Designing a minibinder against endoribonuclease YbeY

The target is YbeY, a bacterial endoribonuclease involved in ribosomal RNA maturation. The binding site spans several strands, a neighboring helix and the surrounding loops, and it mixes hydrophobic patches with charged side chains and exposed backbone.

Target sequence: MGKVNFEITTTALKGTLPRVPFENIKRKILGDSYDLSLVLIGDTLGKRLNKEHKNKNAPTNVLSFPLAKSEGEIFLNVRRAQRDARKFGHTPHEHVAFLFIHGCLHLKGFAHSRKMEEEEELLLKKLLK

The binder has 63 residues, arranged as an N-terminal loop and two helices.

Starting binder sequence: MNYYVISLSELLSIIFAAFEDVMEDIEEDEDDLTEERVRAYLRNFVRFADRMLRRYLRQLRRQ

The two are predicted to dock like this:
Amino acid sequence: MGKVNFEITTTALKGTLPRVPFENIKRKILGDSYDLSLVLIGDTLGKRLNKEHKNKNAPTNVLSFPLAKSEGEIFLNVRRAQRDARKFGHTPHEHVAFLFIHGCLHLKGFAHSRKMEEEEELLLKKLLK
Amino acid sequence: MNYYVISLSELLSIIFAAFEDVMEDIEEDEDDLTEERVRAYLRNFVRFADRMLRRYLRQLRRQ
Repeated sequence: MGKVNFEITTTALKGTLPRVPFENIKRKILGDSYDLSLVLIGDTLGKRLNKEHKNKNAPTNVLSFPLAKSEGEIFLNVRRAQRDARKFGHTPHEHVAFLFIHGCLHLKGFAHSRKMEEEEELLLKKLLK
Repeated sequence: MNYYVISLSELLSIIFAAFEDVMEDIEEDEDDLTEERVRAYLRNFVRFADRMLRRYLRQLRRQ
């Protein structure tokens, strides 16, 4: 009935979509009315975006782009997130969720800080049961 | 908050890079490639390209 204003697309189909509750996470952090586009990308597009938008204070495998007051876009390199998960003490599953949470918090206006890091871990435990 | 504005050149570059990701996945699936899988790859790419175009057009209306 109500729209969540959330679209997921992918430019890389190898494997199934991760079992991350993206919609629930988006709703909890950004609300139903925020128009969010999540793009699951591969290394070629990821490298292109990182080259053009370095220093965005984000992990190299997720980029967030605020487009308007209640509109944003997140690019997330799933395969790279899964490869990097162990370095962060996460399962591959957890790390994809963590990066998406990170992206949503940036769109909400959080800057890199200890407060943001604490919020990310709290939300990860809460939303990825 | 500063909002991101994309140029047409940048938009096209992103769309081409996305297509390269699609081609890489198809190449990796070569032994298991079916018509259904190719159609899924293309469908997703077209959805992405359409979304990016719509985003660009919305941006133009804001300017």

All structures here are computed, and every effect is a prediction from the modelled interface rather than a measurement. Each mutant is made from, and compared with, the parent sequence, meaning the best design up to that point.

Mutant 1. A18G with R51H is strongly favored by the calculation. In helix 1, Ala18 rests against target Thr11, whereas glycine only grazes Thr11 and Leu45. In helix 2, His51 keeps the arginine's hydrogen bond to target Ser37 and adds one to Glu73. Binder Asp21 also trades a hydrogen bond to target Thr44 for one to Thr11, and binder Phe48 leaves target Phe75 for Leu45. Smaller side chains may let the helices settle better, though neither mutation can be credited alone. Both enter the parent sequence.

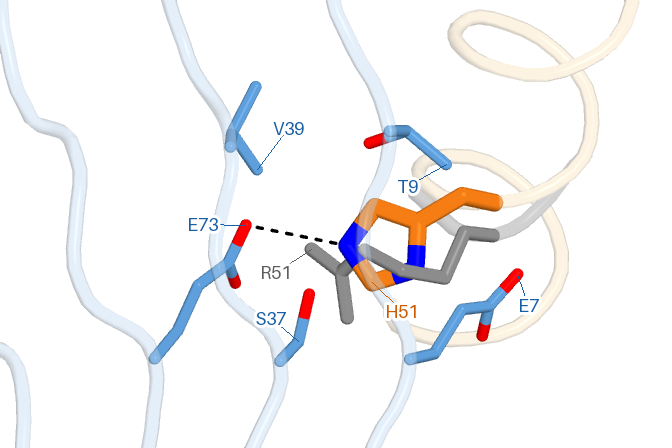
R51H near target Ser37 and Glu73, with the old side chain in gray, the new one in orange and target residues in blue. Dashes in these pictures mark polar contacts in a single prediction; a bond that most other predictions lack is treated as absent in the text.

Mutant 2. I14Y with E20N leaves the prediction about the same. Tyrosine keeps Ile14's packing against Leu45 and Leu49 on the target helix, extends to Arg48 and Glu52, and hydrogen-bonds to His53. Binder residue 20 lies against target Thr44 either way. The added contacts bring no evident gain, and the parent sequence stays.

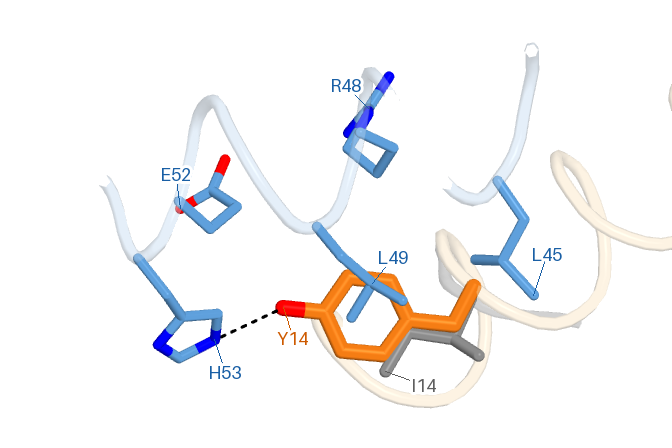
I14Y beside target Leu45, Arg48, Leu49, Glu52 and His53.

Mutant 3. For Y3L with R54H, the predicted effect is strongly negative. Tyr3, in the binder's loop, covers target Pro66 through Lys69 and hydrogen-bonds to the Lys69 backbone. Leucine, which has no hydroxyl, retains only the packing with Pro66 and Ala68. His54 meanwhile gives up the arginine's salt bridge to target Glu7. Either loss could be responsible, and neither mutation is kept.

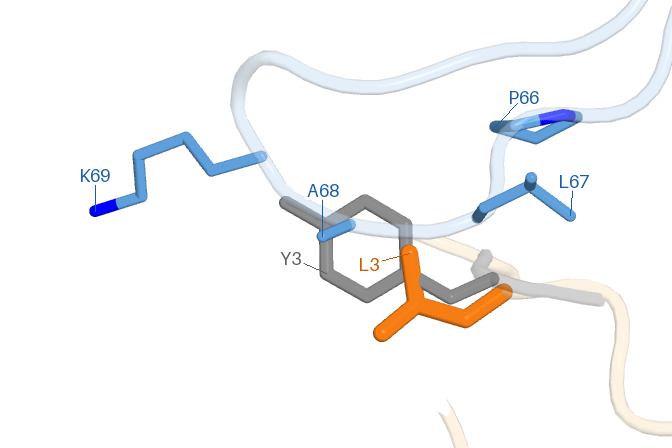
Y3L beside target Pro66, Leu67, Ala68 and Lys69.

Mutant 4. With R37F and M52V, the design is much less likely to bind, by the model. Binder Arg37 only brushes target Lys14, and phenylalanine finds no lasting partner. Met52 lies against target Phe75, a contact the shorter valine loses. Valine is also a poor helix former, so position 52 is the more plausible culprit. A new salt bridge from binder Arg58 to target Asp35 does not compensate.

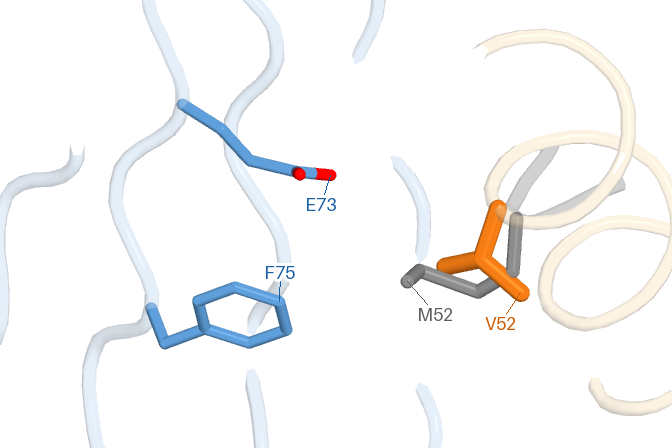
M52V near target Glu73 and Phe75.

Mutant 5. E20Q plus R47D makes essentially no difference to the calculation. Gln20 sits against target Thr44 just as glutamate does. In the parent sequence, Arg47 only skims target Ile8 and Thr9, and aspartate still skims Thr9. Such marginal contact may be why a charge reversal is tolerated. The pair is not carried forward.

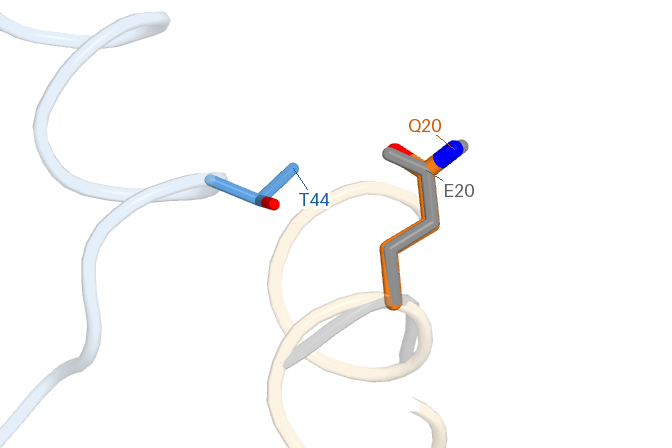
E20Q next to target Thr44.

Mutant 6. I14Y, now paired with E20D, has a neutral predicted effect. Tyr14 again spreads along the target helix and hydrogen-bonds to His53, while Asp20 keeps the contact with target Thr44. With a similar result beside two different partners, tyrosine looks acceptable at position 14 without improving on isoleucine, so the parent sequence is unchanged.

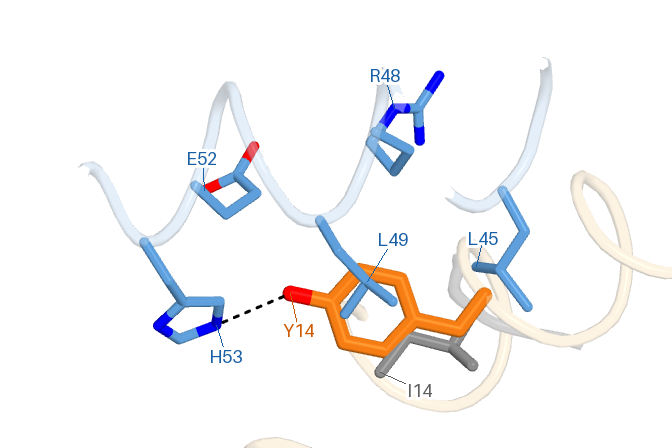
I14Y with target Leu45, Arg48, Leu49, Glu52 and His53.

Mutant 7. R47Q with R55M is disfavored by the calculation. Binder Arg55 both leans on target Leu67 and forms a salt bridge with Glu73. Methionine is long but uncharged, and it hardly engages either. Gln47 remains at the fringe, near target Thr9. Since position 47 accepts aspartate in mutant 5, the loss of Arg55 is the likelier cause.

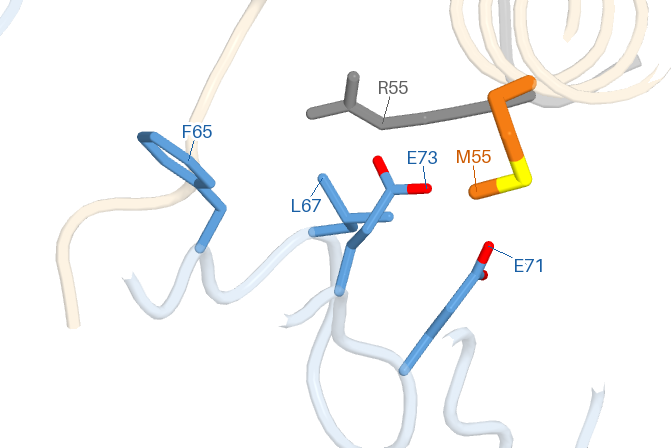
R55M among target Phe65, Leu67, Glu71 and Glu73.

Mutant 8. A40Q and R62L together have a negative predicted effect. Gln40 makes fuller contact with target Leu13 than alanine does. Near the binder's C-terminus, however, Leu62 loses both the arginine's salt bridge to target Glu71 and its packing with Ala68. That suggests the charge pair is worth more than the added packing.

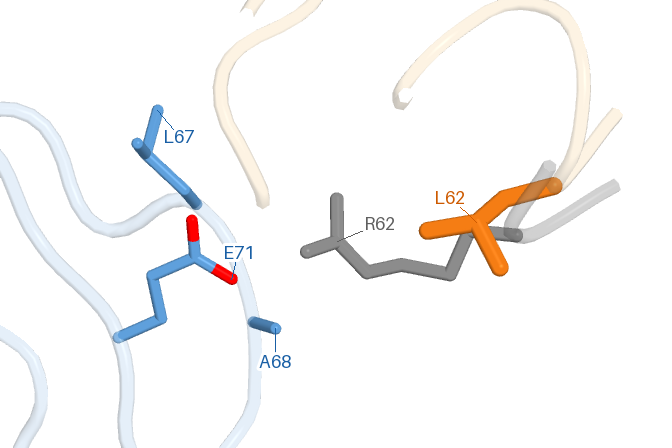
R62L near target Leu67, Ala68 and Glu71.

Mutant 9. V22A with R58H is less likely to bind, by the model. Trimming binder Val22 to alanine reduces its packing against target Thr11 to a light touch. His58 still reaches target Glu71, but through a hydrogen bond in place of a salt bridge, as suits a mostly neutral side chain. Either change could account for the decline.

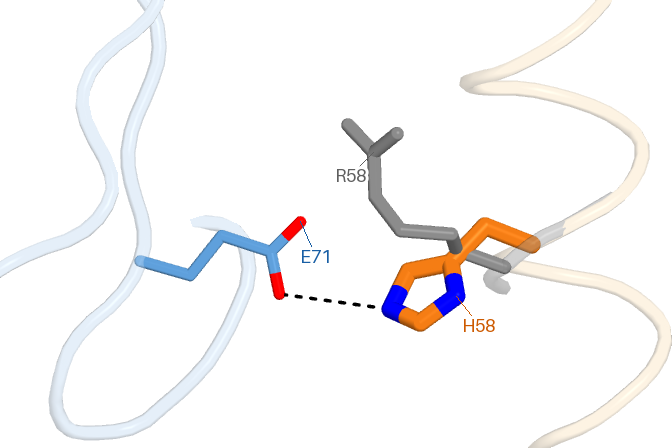
R58H next to target Glu71.

Mutant 10. Y3V combined with V22Y is heavily disfavored by the calculation. Val3 touches only target Leu67, losing the rest of the tyrosine's footprint, and neighboring binder Tyr4 loses its own Leu67 contact. Tyr22 makes a backbone-to-backbone hydrogen bond with target Thr11 in place of valine's packing. The parallel with mutant 3 points to Tyr3, although the bulk at position 22 may contribute.

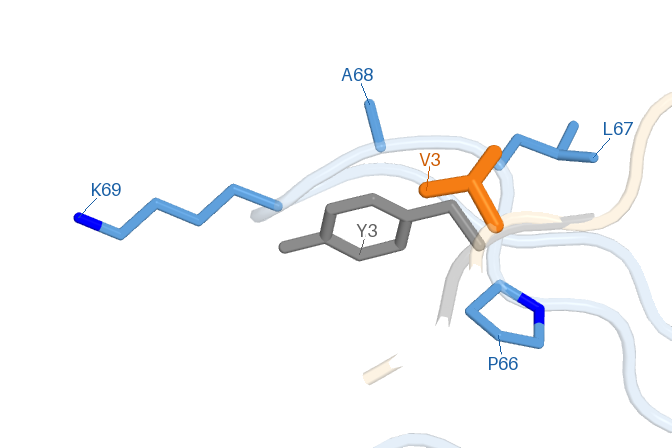
Y3V beside the target stretch from Pro66 to Lys69.

Mutant 11. For F19L with D25L, the predicted effect is positive. Binder residue 19 has no persistent target contact in either form. Leu25 keeps the packing against target Ala12 and Lys14, but gives up aspartate's salt bridge to Arg79 and its hydrogen bonds to the Leu13 and Lys14 backbone. The contacts alone do not explain the gain. Leucine may be cheaper to remove from water, or Leu19 may suit the binder's fold. Both mutations join the parent sequence.

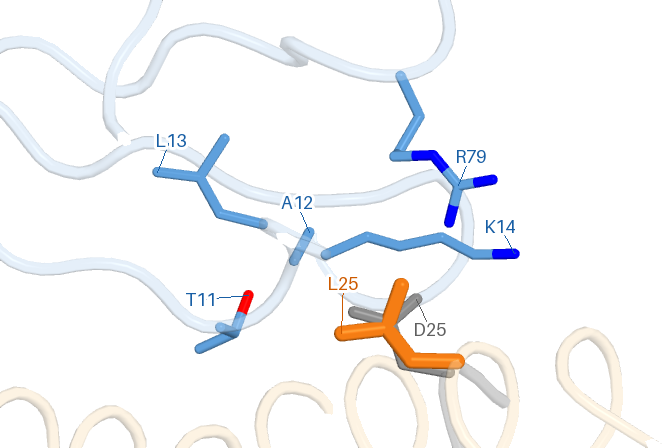
D25L near target Ala12, Leu13, Lys14 and Arg79.

Mutant 12. Y4L with D21F is far less likely to bind, by the model, which cannot place this mutant reliably. In the parent sequence, Tyr4 nestles against target His53, Phe65 and Leu67 and hydrogen-bonds to His53. Binder Asp21 bonds to target Thr11 and the backbone of Gly42, Thr44 and Leu45, at the start of a helix, where a carboxylate is typically welcome. Neither new side chain can form such bonds, which may explain the result.

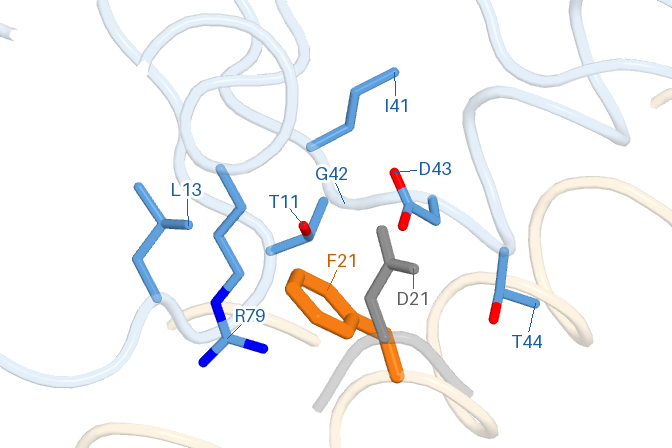
D21F with target Thr11, Gly42, Asp43 and Thr44.

Mutant 13. A17Y with D21E comes out about level with the parent sequence in the calculation. Tyr17 keeps alanine's contacts with target Leu45 and Arg48 and adds Thr44. Glu21 preserves the aspartate's hydrogen bonds and also reaches the backbone of target Asp43. A longer carboxylate apparently does the same job, and neither mutation is adopted.

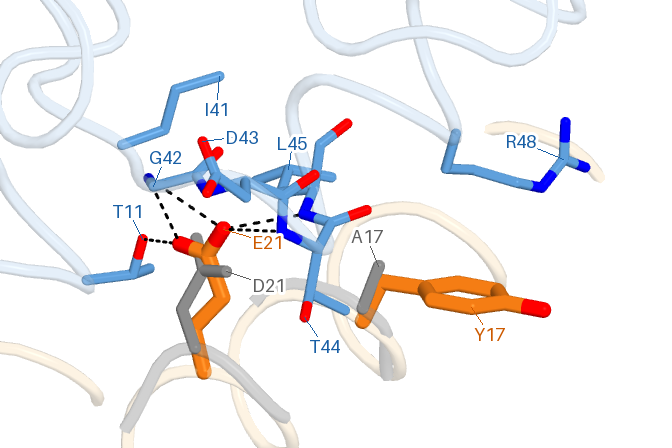
D21E and A17Y near target Thr11, Gly42, Thr44, Leu45 and Arg48.

Mutant 14. S13H plus L25Y is disfavored by the calculation. His13 rests against target Arg48 without serine's hydrogen bond to it. Tyr25 adds contact with target Arg79 and a hydrogen bond to the Ala12 backbone, but binder Glu28 loses its salt bridge to target Lys14. The larger ring may disturb that neighboring pair, though its effect cannot be separated from that of His13.

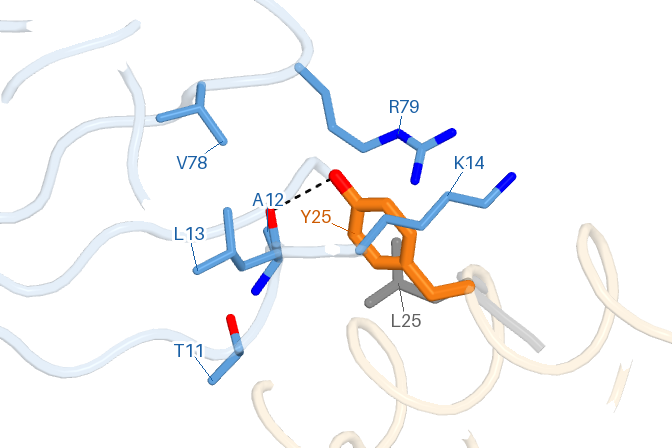
L25Y beside target Ala12, Lys14 and Arg79.

Mutant 15. With Y3D and R62E, the predicted effect is negative. Neither new side chain holds on to the target. Asp3 abandons the target's Pro66 to Lys69 stretch, and binder Tyr4 loses its backbone hydrogen bond with Pro66. Glu62 cannot replace arginine in the salt bridge with target Glu71 and is presumably repelled. Both losses echo earlier mutants at these positions.

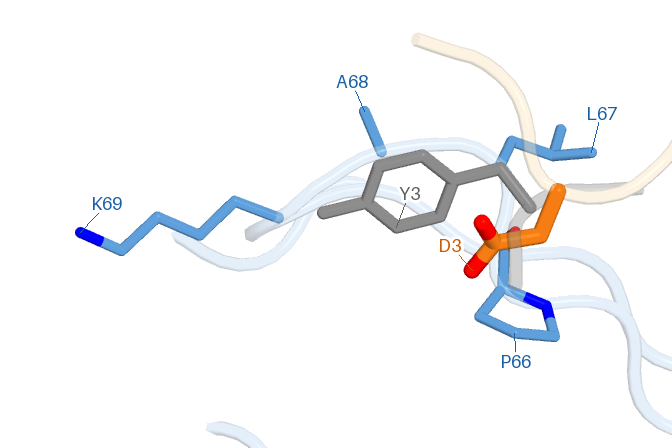
Y3D with target Pro66, Leu67, Ala68 and Lys69.

Mutant 16. N2S and F45T make the design less likely to bind, by the model. Both binder positions are peripheral: residue 2 grazes target Pro66 either way, and residue 45 shifts its faint contact from target Thr10 to Ala12. These contacts explain little. Binder Asp21 does lose its bonds to target Thr11 and Gly42 while gaining one to Thr44, so removing phenylalanine may alter how the helices sit.

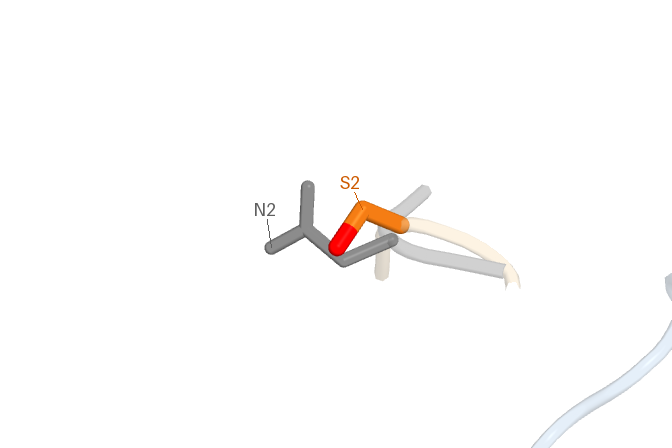
N2S in the binder, with no target residue close enough to be drawn.

Mutant 17. E10Q with G18Q has a large negative predicted effect. Gln10 removes a like-charge encounter with target Glu52, but also the hydrogen bond to His53. Gln18 presses against target Thr11 and Leu45 and bonds to the Leu40 backbone, while binder Asp21 loses its hold on Thr11. Together with mutant 1, this suggests that a side chain at position 18 crowds the interface, though no mutant isolates it.

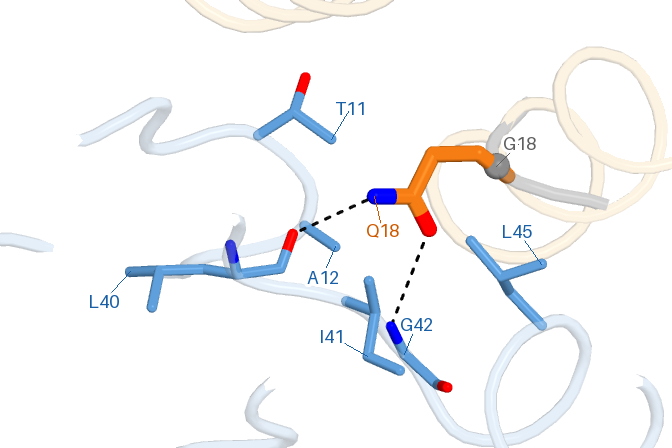
G18Q among target Thr11, Leu40, Gly42 and Leu45.

Mutant 18. A17P with E24P is strongly disfavored by the calculation, and no dependable bound arrangement emerges. In the parent sequence, Ala17 fits against target Leu45 and Arg48, and Glu24 sits near the like-charged target Asp43. Proline lacks the backbone NH that a helix relies on, so two of them probably distort helix 1, outweighing any relief of repulsion.

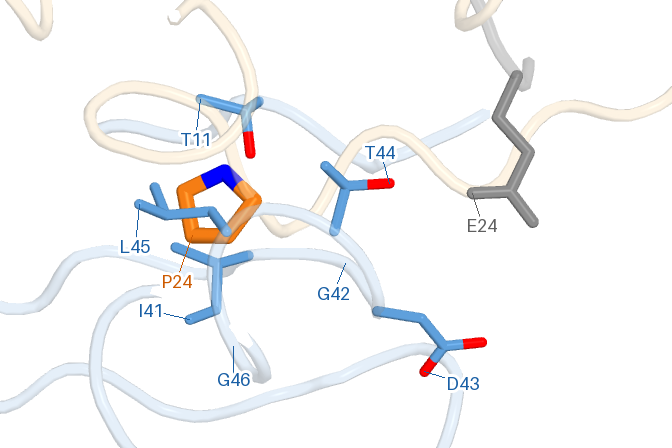
E24P near target Gly42, Asp43 and Thr44, with the mutant laid onto the parent's pose.

Mutant 19. For D21N with R54E, the predicted effect is negative. Asn21 keeps the bonds to target Thr11 and Gly42 but loses those to the Thr44 and Leu45 backbone, consistent with a neutral amide capping the helix less well. Glu54 loses the salt bridge to target Glu7. Both changes may contribute, and neither is kept.

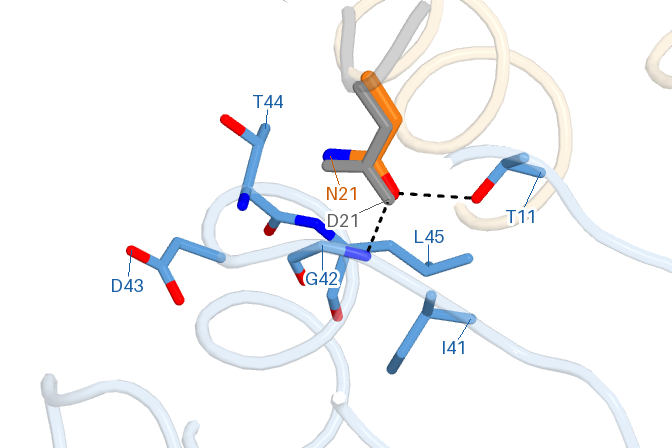
D21N near target Thr11, Gly42, Thr44 and Leu45.

The best design overall is mutant 11, which carries A18G, F19L, D25L and R51H. The calculation strongly favors it over the starting design, and its interface is predicted with confidence.

Final binder sequence: MNYYVISLSELLSIIFAGLEDVMELIEEDEDDLTEERVRAYLRNFVRFADHMLRRYLRQLRRQ

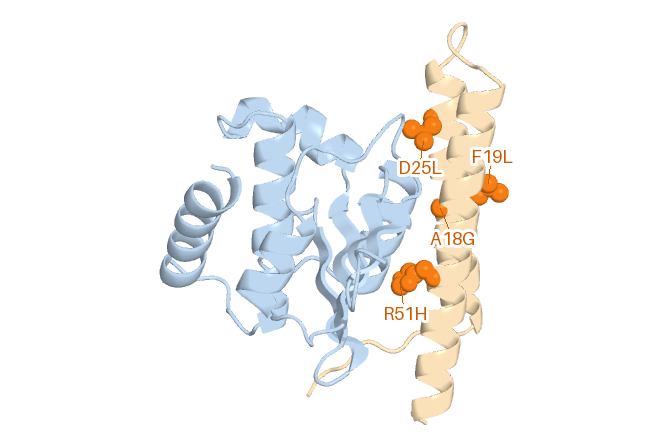
The whole final complex, with the target in pale blue, the binder in pale orange and side chains that differ from the start as orange spheres.

So what does YbeY want from a binder? The mutations all come in pairs, so preferences at single positions are inferences. In the binder's loop, the predictions favor tyrosines at 3 and 4, which combine broad packing with hydrogen bonds around target His53 and Phe65 through Lys69.

On helix 1, they favor glycine at 18 and a carboxylate at 21, either aspartate or glutamate, facing the start of the target helix. Leucine suits position 25, beside target Ala12 and Lys14, with binder Glu28 pairing with target Lys14 and Arg79. Isoleucine or tyrosine at 14 covers target Leu45 and Leu49, while position 20 accepts several polar residues.

On helix 2, they favor arginines at 54, 55, 58 and 62, opposite target Glu7, Glu73 and Glu71. His51 bridges target Ser37 and Glu73, and Phe48 and Met52 supply hydrophobic contact with target Val39, Leu45 and Phe75.

The predictions argue against shrinking the loop tyrosines, neutralizing or reversing those arginines, removing the charge at 21, adding bulk at 18 and putting proline in helix 1. They also give little reward for extra contacts from larger side chains, especially where an existing hydrogen bond or salt bridge is lost in exchange.